Designing a minibinder against a bacterial uracil-DNA glycosylase-like domain-containing protein

Target sequence: MTYSVGFPPSATSDAKLLILGSLPGQRSLERQQYYAQPRNAFWTLMGSLFGFDAGACYVDRLRSLNARGVALWDVCASAHRPGSLDQRIELSTVRANDFERFFEMHPEIALIGFNGATAASLYQRLVLPRLSVRAAAIASRRLPSTSPAHASMTFAEKREKWRSALAPFLE

Starting binder sequence: MKIIKIEIIVRFFGGKVEFHDFRVDADELDAAIAEIESAARSSDRIEIVHIFAYDDDDNSEYVNQVVPVNPRVRR

Here is the predicted structure of the unmutated complex.
Amino acid sequence: MTYSVGFPPSATSDAKLLILGSLPGQRSLERQQYYAQPRNAFWTLMGSLFGFDAGACYVDRLRSLNARGVALWDVCASAHRPGSLDQRIELSTVRANDFERFFEMHPEIALIGFNGATAASLYQRLVLPRLSVRAAAIASRRLPSTSPAHASMTFAEKREKWRSALAPFLE
Amino acid sequence: MKIIKIEIIVRFFGGKVEFHDFRVDADELDAAIAEIESAARSSDRIEIVHIFAYDDDDNSEYVNQVVPVNPRVRR
Repeated sequence: MTYSVGFPPSATSDAKLLILGSLPGQRSLERQQYYAQPRNAFWTLMGSLFGFDAGACYVDRLRSLNARGVALWDVCASAHRPGSLDQRIELSTVRANDFERFFEMHPEIALIGFNGATAASLYQRLVLPRLSVRAAAIASRRLPSTSPAHASMTFAEKREKWRSALAPFLE
Repeated sequence: MKIIKIEIIVRFFGGKVEFHDFRVDADELDAAIAEIESAARSSDRIEIVHIFAYDDDDNSEYVNQVVPVNPRVRR
């Protein structure tokens, strides 16, 4: 039985951009850190786009990202998933996070970036239909997953997709 | 020309939700989106419509659009 519980959101009250995954990977759950798998491109990508040292310790990386108005969370509050792959998430067991309350507490969120197709699909199917019209109207973009499992796109190609989508929040 | 998958989430006043999808050639995408918007705005029963469009092959997102139509607060 591989029941997983996601993290609380990491956000300042004035956050402007929310980046959503589906459910933290096994290495991330073990270390209690967002995107802790060493081969996940997330932190290298964020440091490159937002201009901070991706080699810094986790606390400093997270602080740097949050200081730039970027919040982190996942769609699933909990789910059964044997292993770490998104395709292994048992959909009937998914309990989504309370996004209505999150958006009330962070009213300046202007964009949701989905880190991968599974995060986008879960949000669109399980969260979006139940949100107030105001919260449902928040803009979003599906982005190529930073997971090492997503090998069909080079880092440079992923970076350009992310850069283009997040451009209003960069510099 | 790439094939684009279009997904639509329609929420009606009263809370009913419908999911629809279909495919178009990429050069027909703008016209298809405009037709969906026009239909949504002409309905007095639709509260909000979400329109998503993806490359059918690599799942790259082309369109992510929301149309809040006929909100009760404006009546």

All structures and binding outcomes described here came from computation, and none was measured.

Trial 1. Binder serine 60, a loop residue hydrogen-bonded to the target's Lys161, was changed to aspartate. The variant was predicted to bind about as well as the starting design, which remained the working design. Asp60 formed a salt bridge with the same lysine, perhaps gaining little because water competes well for charges on a loop.

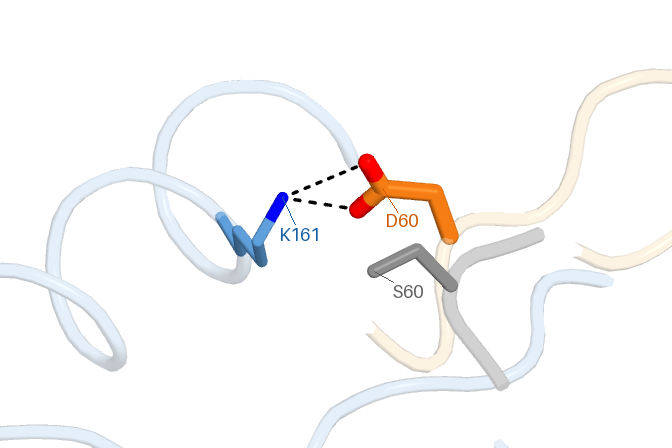
Serine 60 to aspartate beside Lys161, with the old side chain gray, the new one orange and target residues blue. Dashes in these pictures mark polar contacts in a single prediction; a bond that most other predictions lack is treated as absent in the text.

Trial 2. The binder's glutamate 7 went to leucine and asparagine 59 to glycine. Glu7, on the first strand, had grazed target Gln124, and loop residue Asn59 had brushed target Ala117 and Arg142. With both applied, predicted binding was enhanced, and they were carried forward. Leu7 packed against target Gln124 and Arg125, Gly59 stayed marginally in touch with Arg142, and binder Asp21 gained a salt bridge to Arg125. Leucine plausibly suited the hydrocarbon stems of those helix residues, though neither mutation was tested alone.

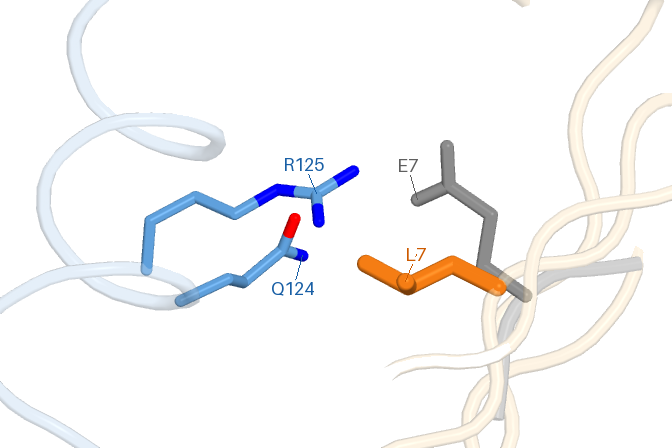
Glutamate 7 to leucine, with target Gln124 and Arg125.

Trial 3. Isoleucine 48 became leucine and glutamate 61 became alanine. Ile48, on the binder's third strand, had lightly touched target Val133 and Ala136, while loop residue Glu61 lay against target Arg141 and Arg142, hydrogen-bonding to the latter's backbone. Engineered into the working design, the pair greatly loosened modelled binding and was dropped. Leu48 only skimmed Ala136, and Ala61 only Arg142. Removing an acid from beside two arginines probably hurt, despite a new salt bridge from binder Asp58 to target Lys161, but Leu48 may have contributed.

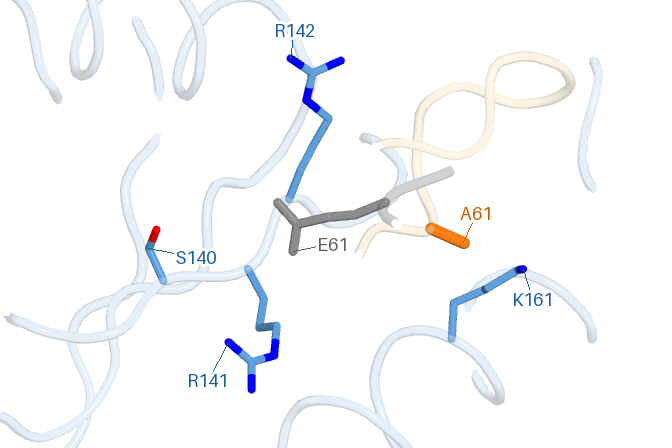
Glutamate 61 to alanine, with target Ser140, Arg141, Arg142 and Lys161.

Trial 4. Isoleucine 48, at the fringe of the interface, went to serine, and phenylalanine 52, which rested on target Gln124 and Leu128 from the same strand, went to tyrosine. This variant was expected to bind far less avidly than the working design and was discarded. It could not be placed reliably on the target. Serine may have deprived the strand of hydrophobic support, but there were no dependable contacts to confirm that.

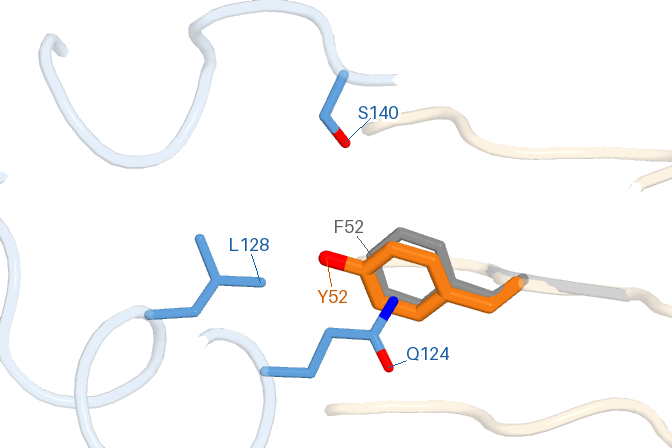
Phenylalanine 52 to tyrosine, overlaid on the earlier design's pose, with target Gln124, Leu128 and Ser140.

Trial 5. Phenylalanine 19 was changed to asparagine and tyrosine 54 to leucine. Phe19, on the binder's second strand, had covered target Arg125 and Pro129; Tyr54, on the third, had hydrogen-bonded to target Gln124 and leaned on Arg142. With these applied, computed binding was sharply reduced, so neither was kept. Leu54 still met Arg142 but had no hydroxyl for Gln124. Asn19 made no lasting contact, and binder Leu7 and Asp21 also lost theirs, suggesting a looser fit along the target helix.

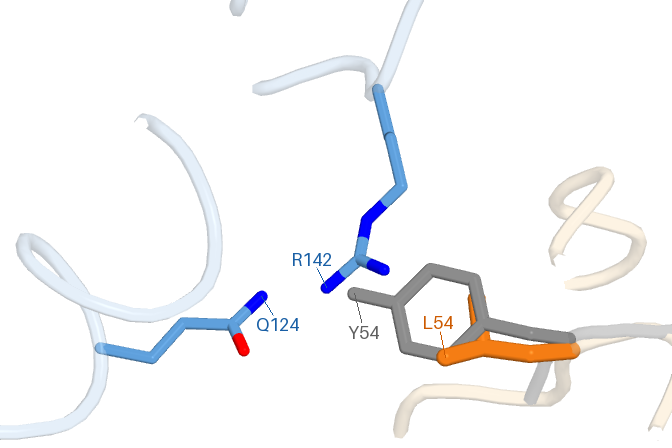
Tyrosine 54 to leucine, with target Gln124 and Arg142.

Trial 6. On the binder's first strand, isoleucine 9 went to tyrosine and arginine 11 to lysine. Ile9 had packed against target Gln124, and Arg11 had hydrogen-bonded to the backbone of target Pro129 and Leu131. Together the mutations loosened predicted binding severely and were set aside. No trustworthy binding arrangement emerged. Tyrosine may have crowded the helix, or lysine may have failed to span both backbone sites.

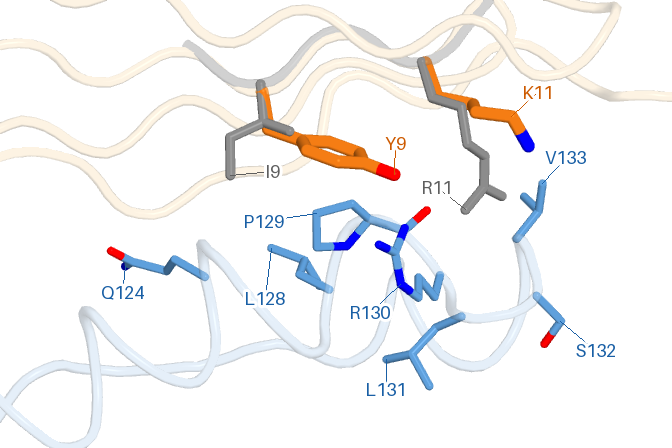
Isoleucine 9 to tyrosine and arginine 11 to lysine, overlaid on the earlier design's pose, with target Gln124 and Leu128 through Val133.

Trial 7. Alanine 53, on the binder's third strand, became glycine, and valine 73, near its C-terminus, became tyrosine. Neither had consistently touched the target. The variant was predicted to bind more avidly and became the working design. The new residues made no stable contact either, and binder Glu61 stopped packing on target Arg142, so the contacts did not explain the gain.

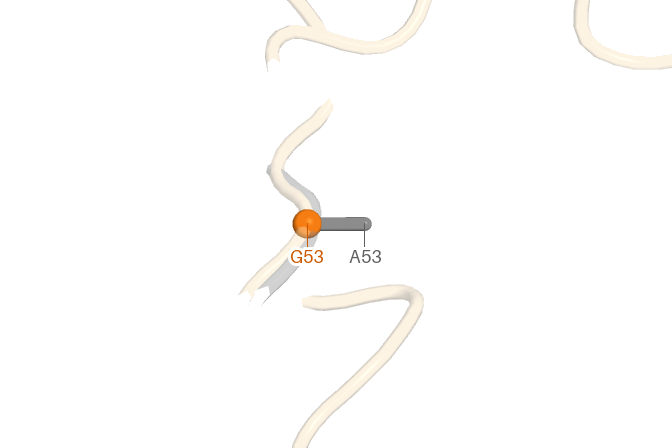
Alanine 53 to glycine, with no target residue close enough to draw.

Trial 8. Proline 68, on the binder's fourth strand and without regular target contact, was changed to valine. With this applied, modelled binding was enhanced, and the mutation was retained. Val68 packed against target Val133. That hydrophobic contact may have helped, as may valine's preference for strands and the backbone NH that proline lacks.

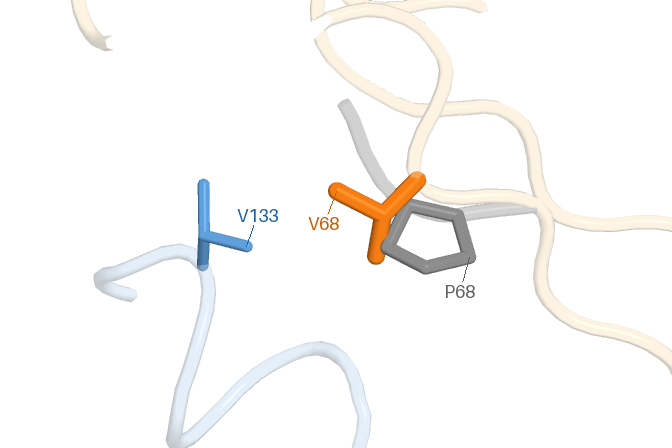
Proline 68 to valine, with target Val133.

Trial 9. Isoleucine 48 went to leucine and glutamate 61 to tyrosine. Ile48 had been skimming target Val133 and Ala136, and Glu61 had engaged target Arg141 and the Arg142 backbone. In the working design, the pair greatly loosened computed binding and was rejected. Leu48 packed on Val133, but Tyr61 found no steady partner, and hydrogen bonds from binder Tyr54 to target Gln124 and binder Asn64 to target Ser140 disappeared. A ring apparently could not replace the acid, although Leu48 again confounded the comparison.

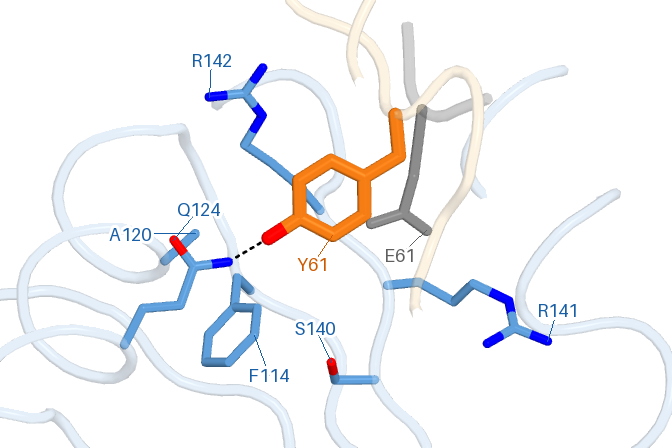
Glutamate 61 to tyrosine, with target residues including Gln124, Ser140, Arg141 and Arg142.

Trial 10. Phenylalanine 19, lying over target Arg125 and Pro129, became serine, and glutamate 61, next to target Arg141 and Arg142, became arginine. The variant was expected to bind far less avidly, leaving the working design unchanged. Its position on the target was uncertain. Serine offered little packing surface and arginine would have faced like charges, so either could have been responsible.

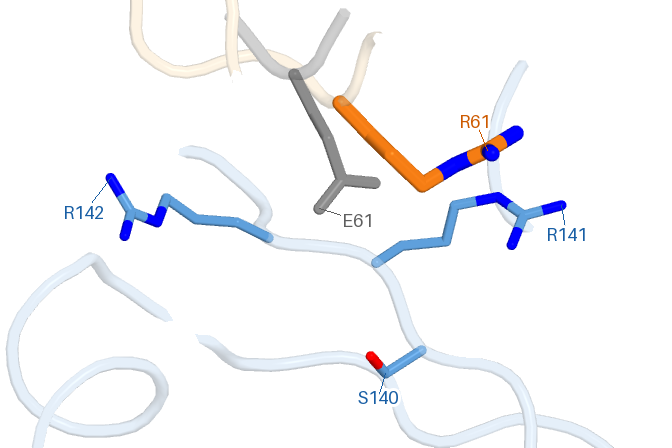
Glutamate 61 to arginine, with target Ser140, Arg141 and Arg142.

Trial 11. Arginine 11, the binder's link to the backbone of target Pro129 and Leu131, was changed to methionine. With this mutation alone, predicted binding was heavily reduced, and arginine stayed. Met11 packed against target Pro129 and Ala136 but could not supply the hydrogen bonds, and binder His50, Ser60 and Val68 lost contacts too. The guanidinium group had probably anchored the binder to free carbonyls at the end of the helix.

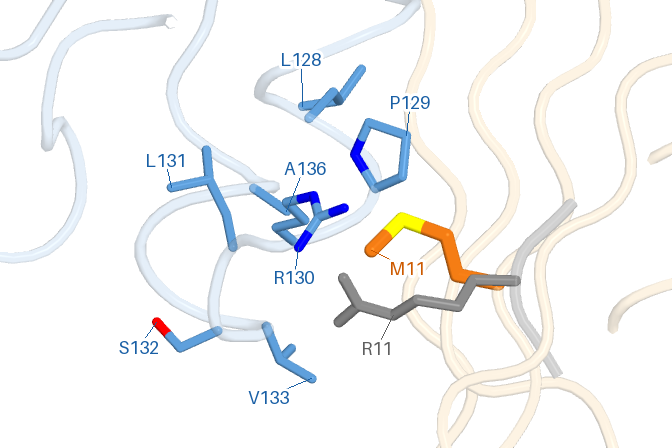
Arginine 11 to methionine, with target Leu128 through Val133 and Ala136.

Trial 12. Phenylalanine 19 went to leucine and phenylalanine 52 to tyrosine. The first had covered target Arg125 and Pro129, the second Gln124 and Leu128. Introduced together, they preserved modelled binding but were not adopted. Leu19 kept Arg125 and Tyr52 kept Gln124, while binder Arg11 gained a hydrogen bond to the target's Leu128 backbone. A sizeable hydrophobe at 19 and a ring at 52 seemed sufficient, which cast suspicion on Ser48 in trial 4.

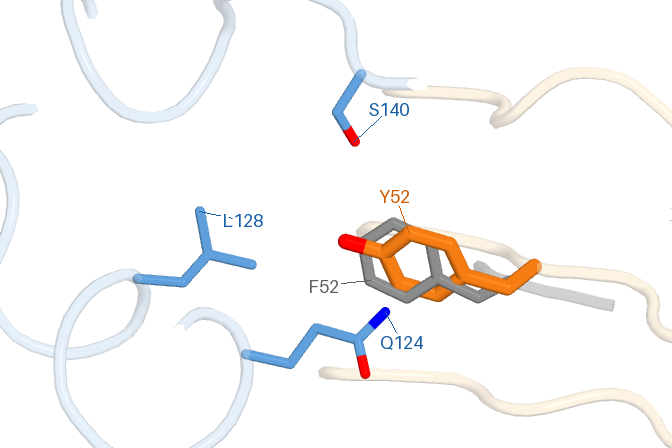
Phenylalanine 52 to tyrosine, with target Gln124, Leu128 and Ser140.

Trial 13. Phenylalanine 19, on target Arg125 and Pro129, again became leucine, now with isoleucine 48 to leucine at the edge of target Val133 and Ala136. This variant was predicted to bind less avidly than the working design and was dropped. Leu19 held Arg125, Leu48 only brushed Ala136, and binder Val68 left target Val133. Since Leu19 had been tolerated alongside Tyr52, Leu48 was the likelier cause, perhaps because the strand preferred beta-branched isoleucine.

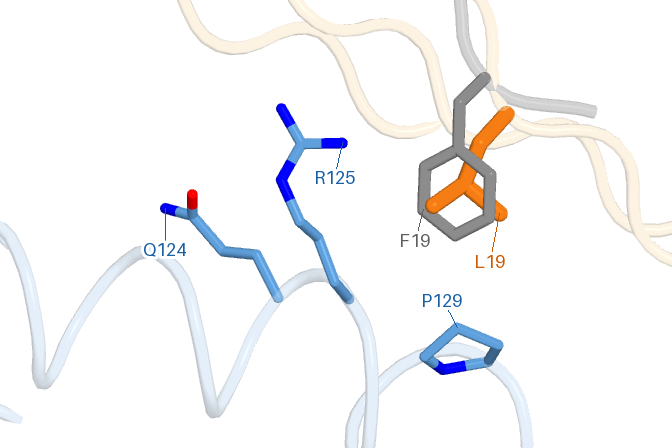
Phenylalanine 19 to leucine, with target Gln124, Arg125 and Pro129.

Trial 14. Lysine 16, on the binder's second strand with no persistent target contact, went to glutamate. With the charge reversed, computed binding was maintained, and the working design stood. Glu16 also stayed clear of the target, which probably explained the indifference. Elsewhere, binder Asn64 moved from target Ser140 to Arg141, and binder Gln65 took up the Ser140 backbone.

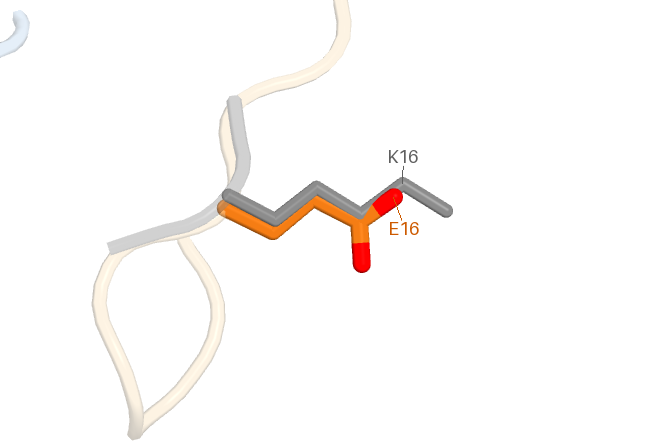
Lysine 16 to glutamate, with no target residue within drawing range.

Trial 15. Aspartate 21, salt-bridged from the binder's second strand to target Arg125, became alanine, and phenylalanine 52, against target Gln124 and Leu128, became leucine. The mutations loosened predicted binding drastically and were not kept. Ala21 lost the bridge, Leu52 reached only Gln124, and binder Phe19 slipped off target Pro129. The bridge had also vanished in trial 12 without a net penalty, so losing the ring seemed the stronger suspect.

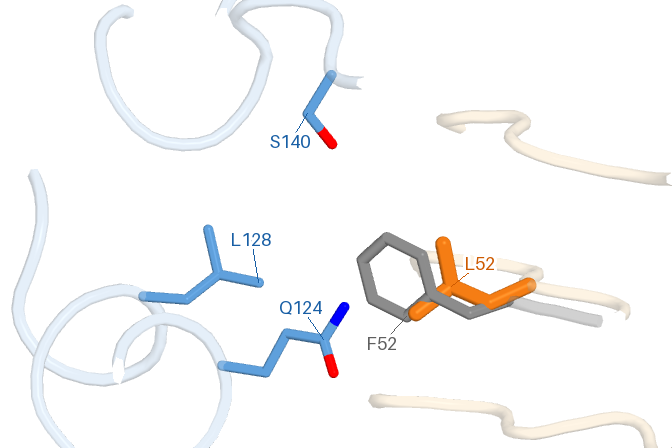
Phenylalanine 52 to leucine, with target Gln124, Leu128 and Ser140.

Trial 16. Arginine 11, hydrogen-bonded to the backbone of target Pro129 and Leu131, was changed to isoleucine. The variant was expected to bind far less avidly and was discarded. Ile11 merely packed on Pro129, and binder His50 lost a hydrogen bond to the target's Ala136 backbone. As with methionine, nonpolar contact seemed a poor substitute for hydrogen-bond donors.

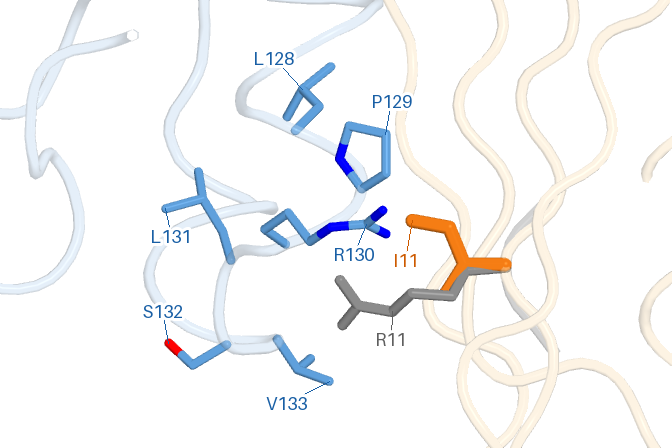
Arginine 11 to isoleucine, with target Leu128 through Val133.

Trial 17. Glycine 14, in a binder loop, went to asparagine, and glutamate 35, in its helix, went to arginine. Neither had a settled target contact. With both applied, modelled binding was enhanced, and they joined the working design. Both remained off the interface. Binder Tyr54 gained a hydrogen bond to target Arg142 and binder Asn64 engaged target Arg141, while binder Phe19, Asp21 and Ser60 each lost a contact. Any effect was presumably indirect, and the contacts did not reveal its cause.

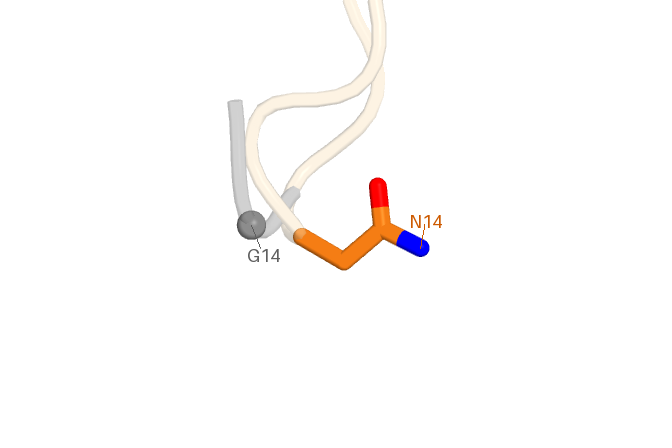
Glycine 14 to asparagine, with no target residue near enough to show.

The trial 17 design was the best overall, with a confidently modelled interface and far better predicted binding than the start. It carried Leu7, Asn14, Arg35, Gly53, Gly59, Val68 and Tyr73.

Final binder sequence: MKIIKILIIVRFFNGKVEFHDFRVDADELDAAIARIESAARSSDRIEIVHIFGYDDDDGSEYVNQVVVVNPRYRR

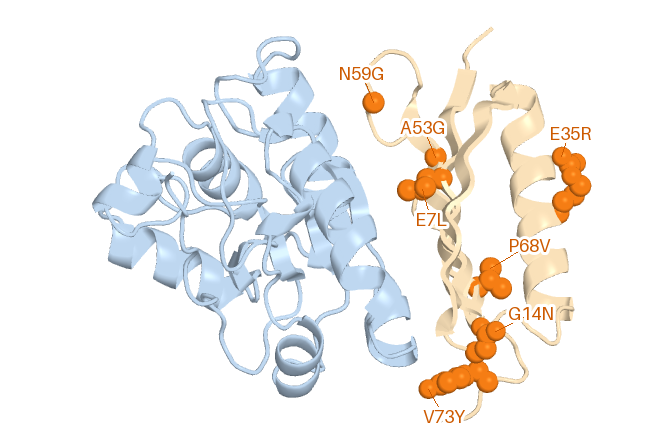
The final complex, with the target pale blue, the binder pale orange and side chains that differ from the start as orange spheres.

The predictions favored a binder sheet covering the target from Gln124 to Ala137, with a polar loop beside Ser140 to Arg142. The clearest preference was for arginine at binder position 11, bonding to the backbone of target Pro129 and Leu131. The target's Gln124 to Pro129 helix suited nonpolar partners: Ile9, Val17, a sizeable hydrophobe at 19 and an aromatic ring at 52. Target Val133, Ala136 and Ala137 were met by binder residues including Ile48, His50, Val67, Val69 and Tyr73. Valine beat proline at 68, although its own contact did not persist in the final model.

Near the target's Arg141 and Arg142, the predictions favored the acid Glu61 and the hydrogen-bonding ring of Tyr54, while salt bridges to target Lys161 and Arg125 looked optional. They argued most firmly against a hydrophobe at binder position 11. On the weaker evidence of paired mutations, they also disfavored small polar residues at 19, leucine at 52 or 54, and replacing Ile48 or Glu61.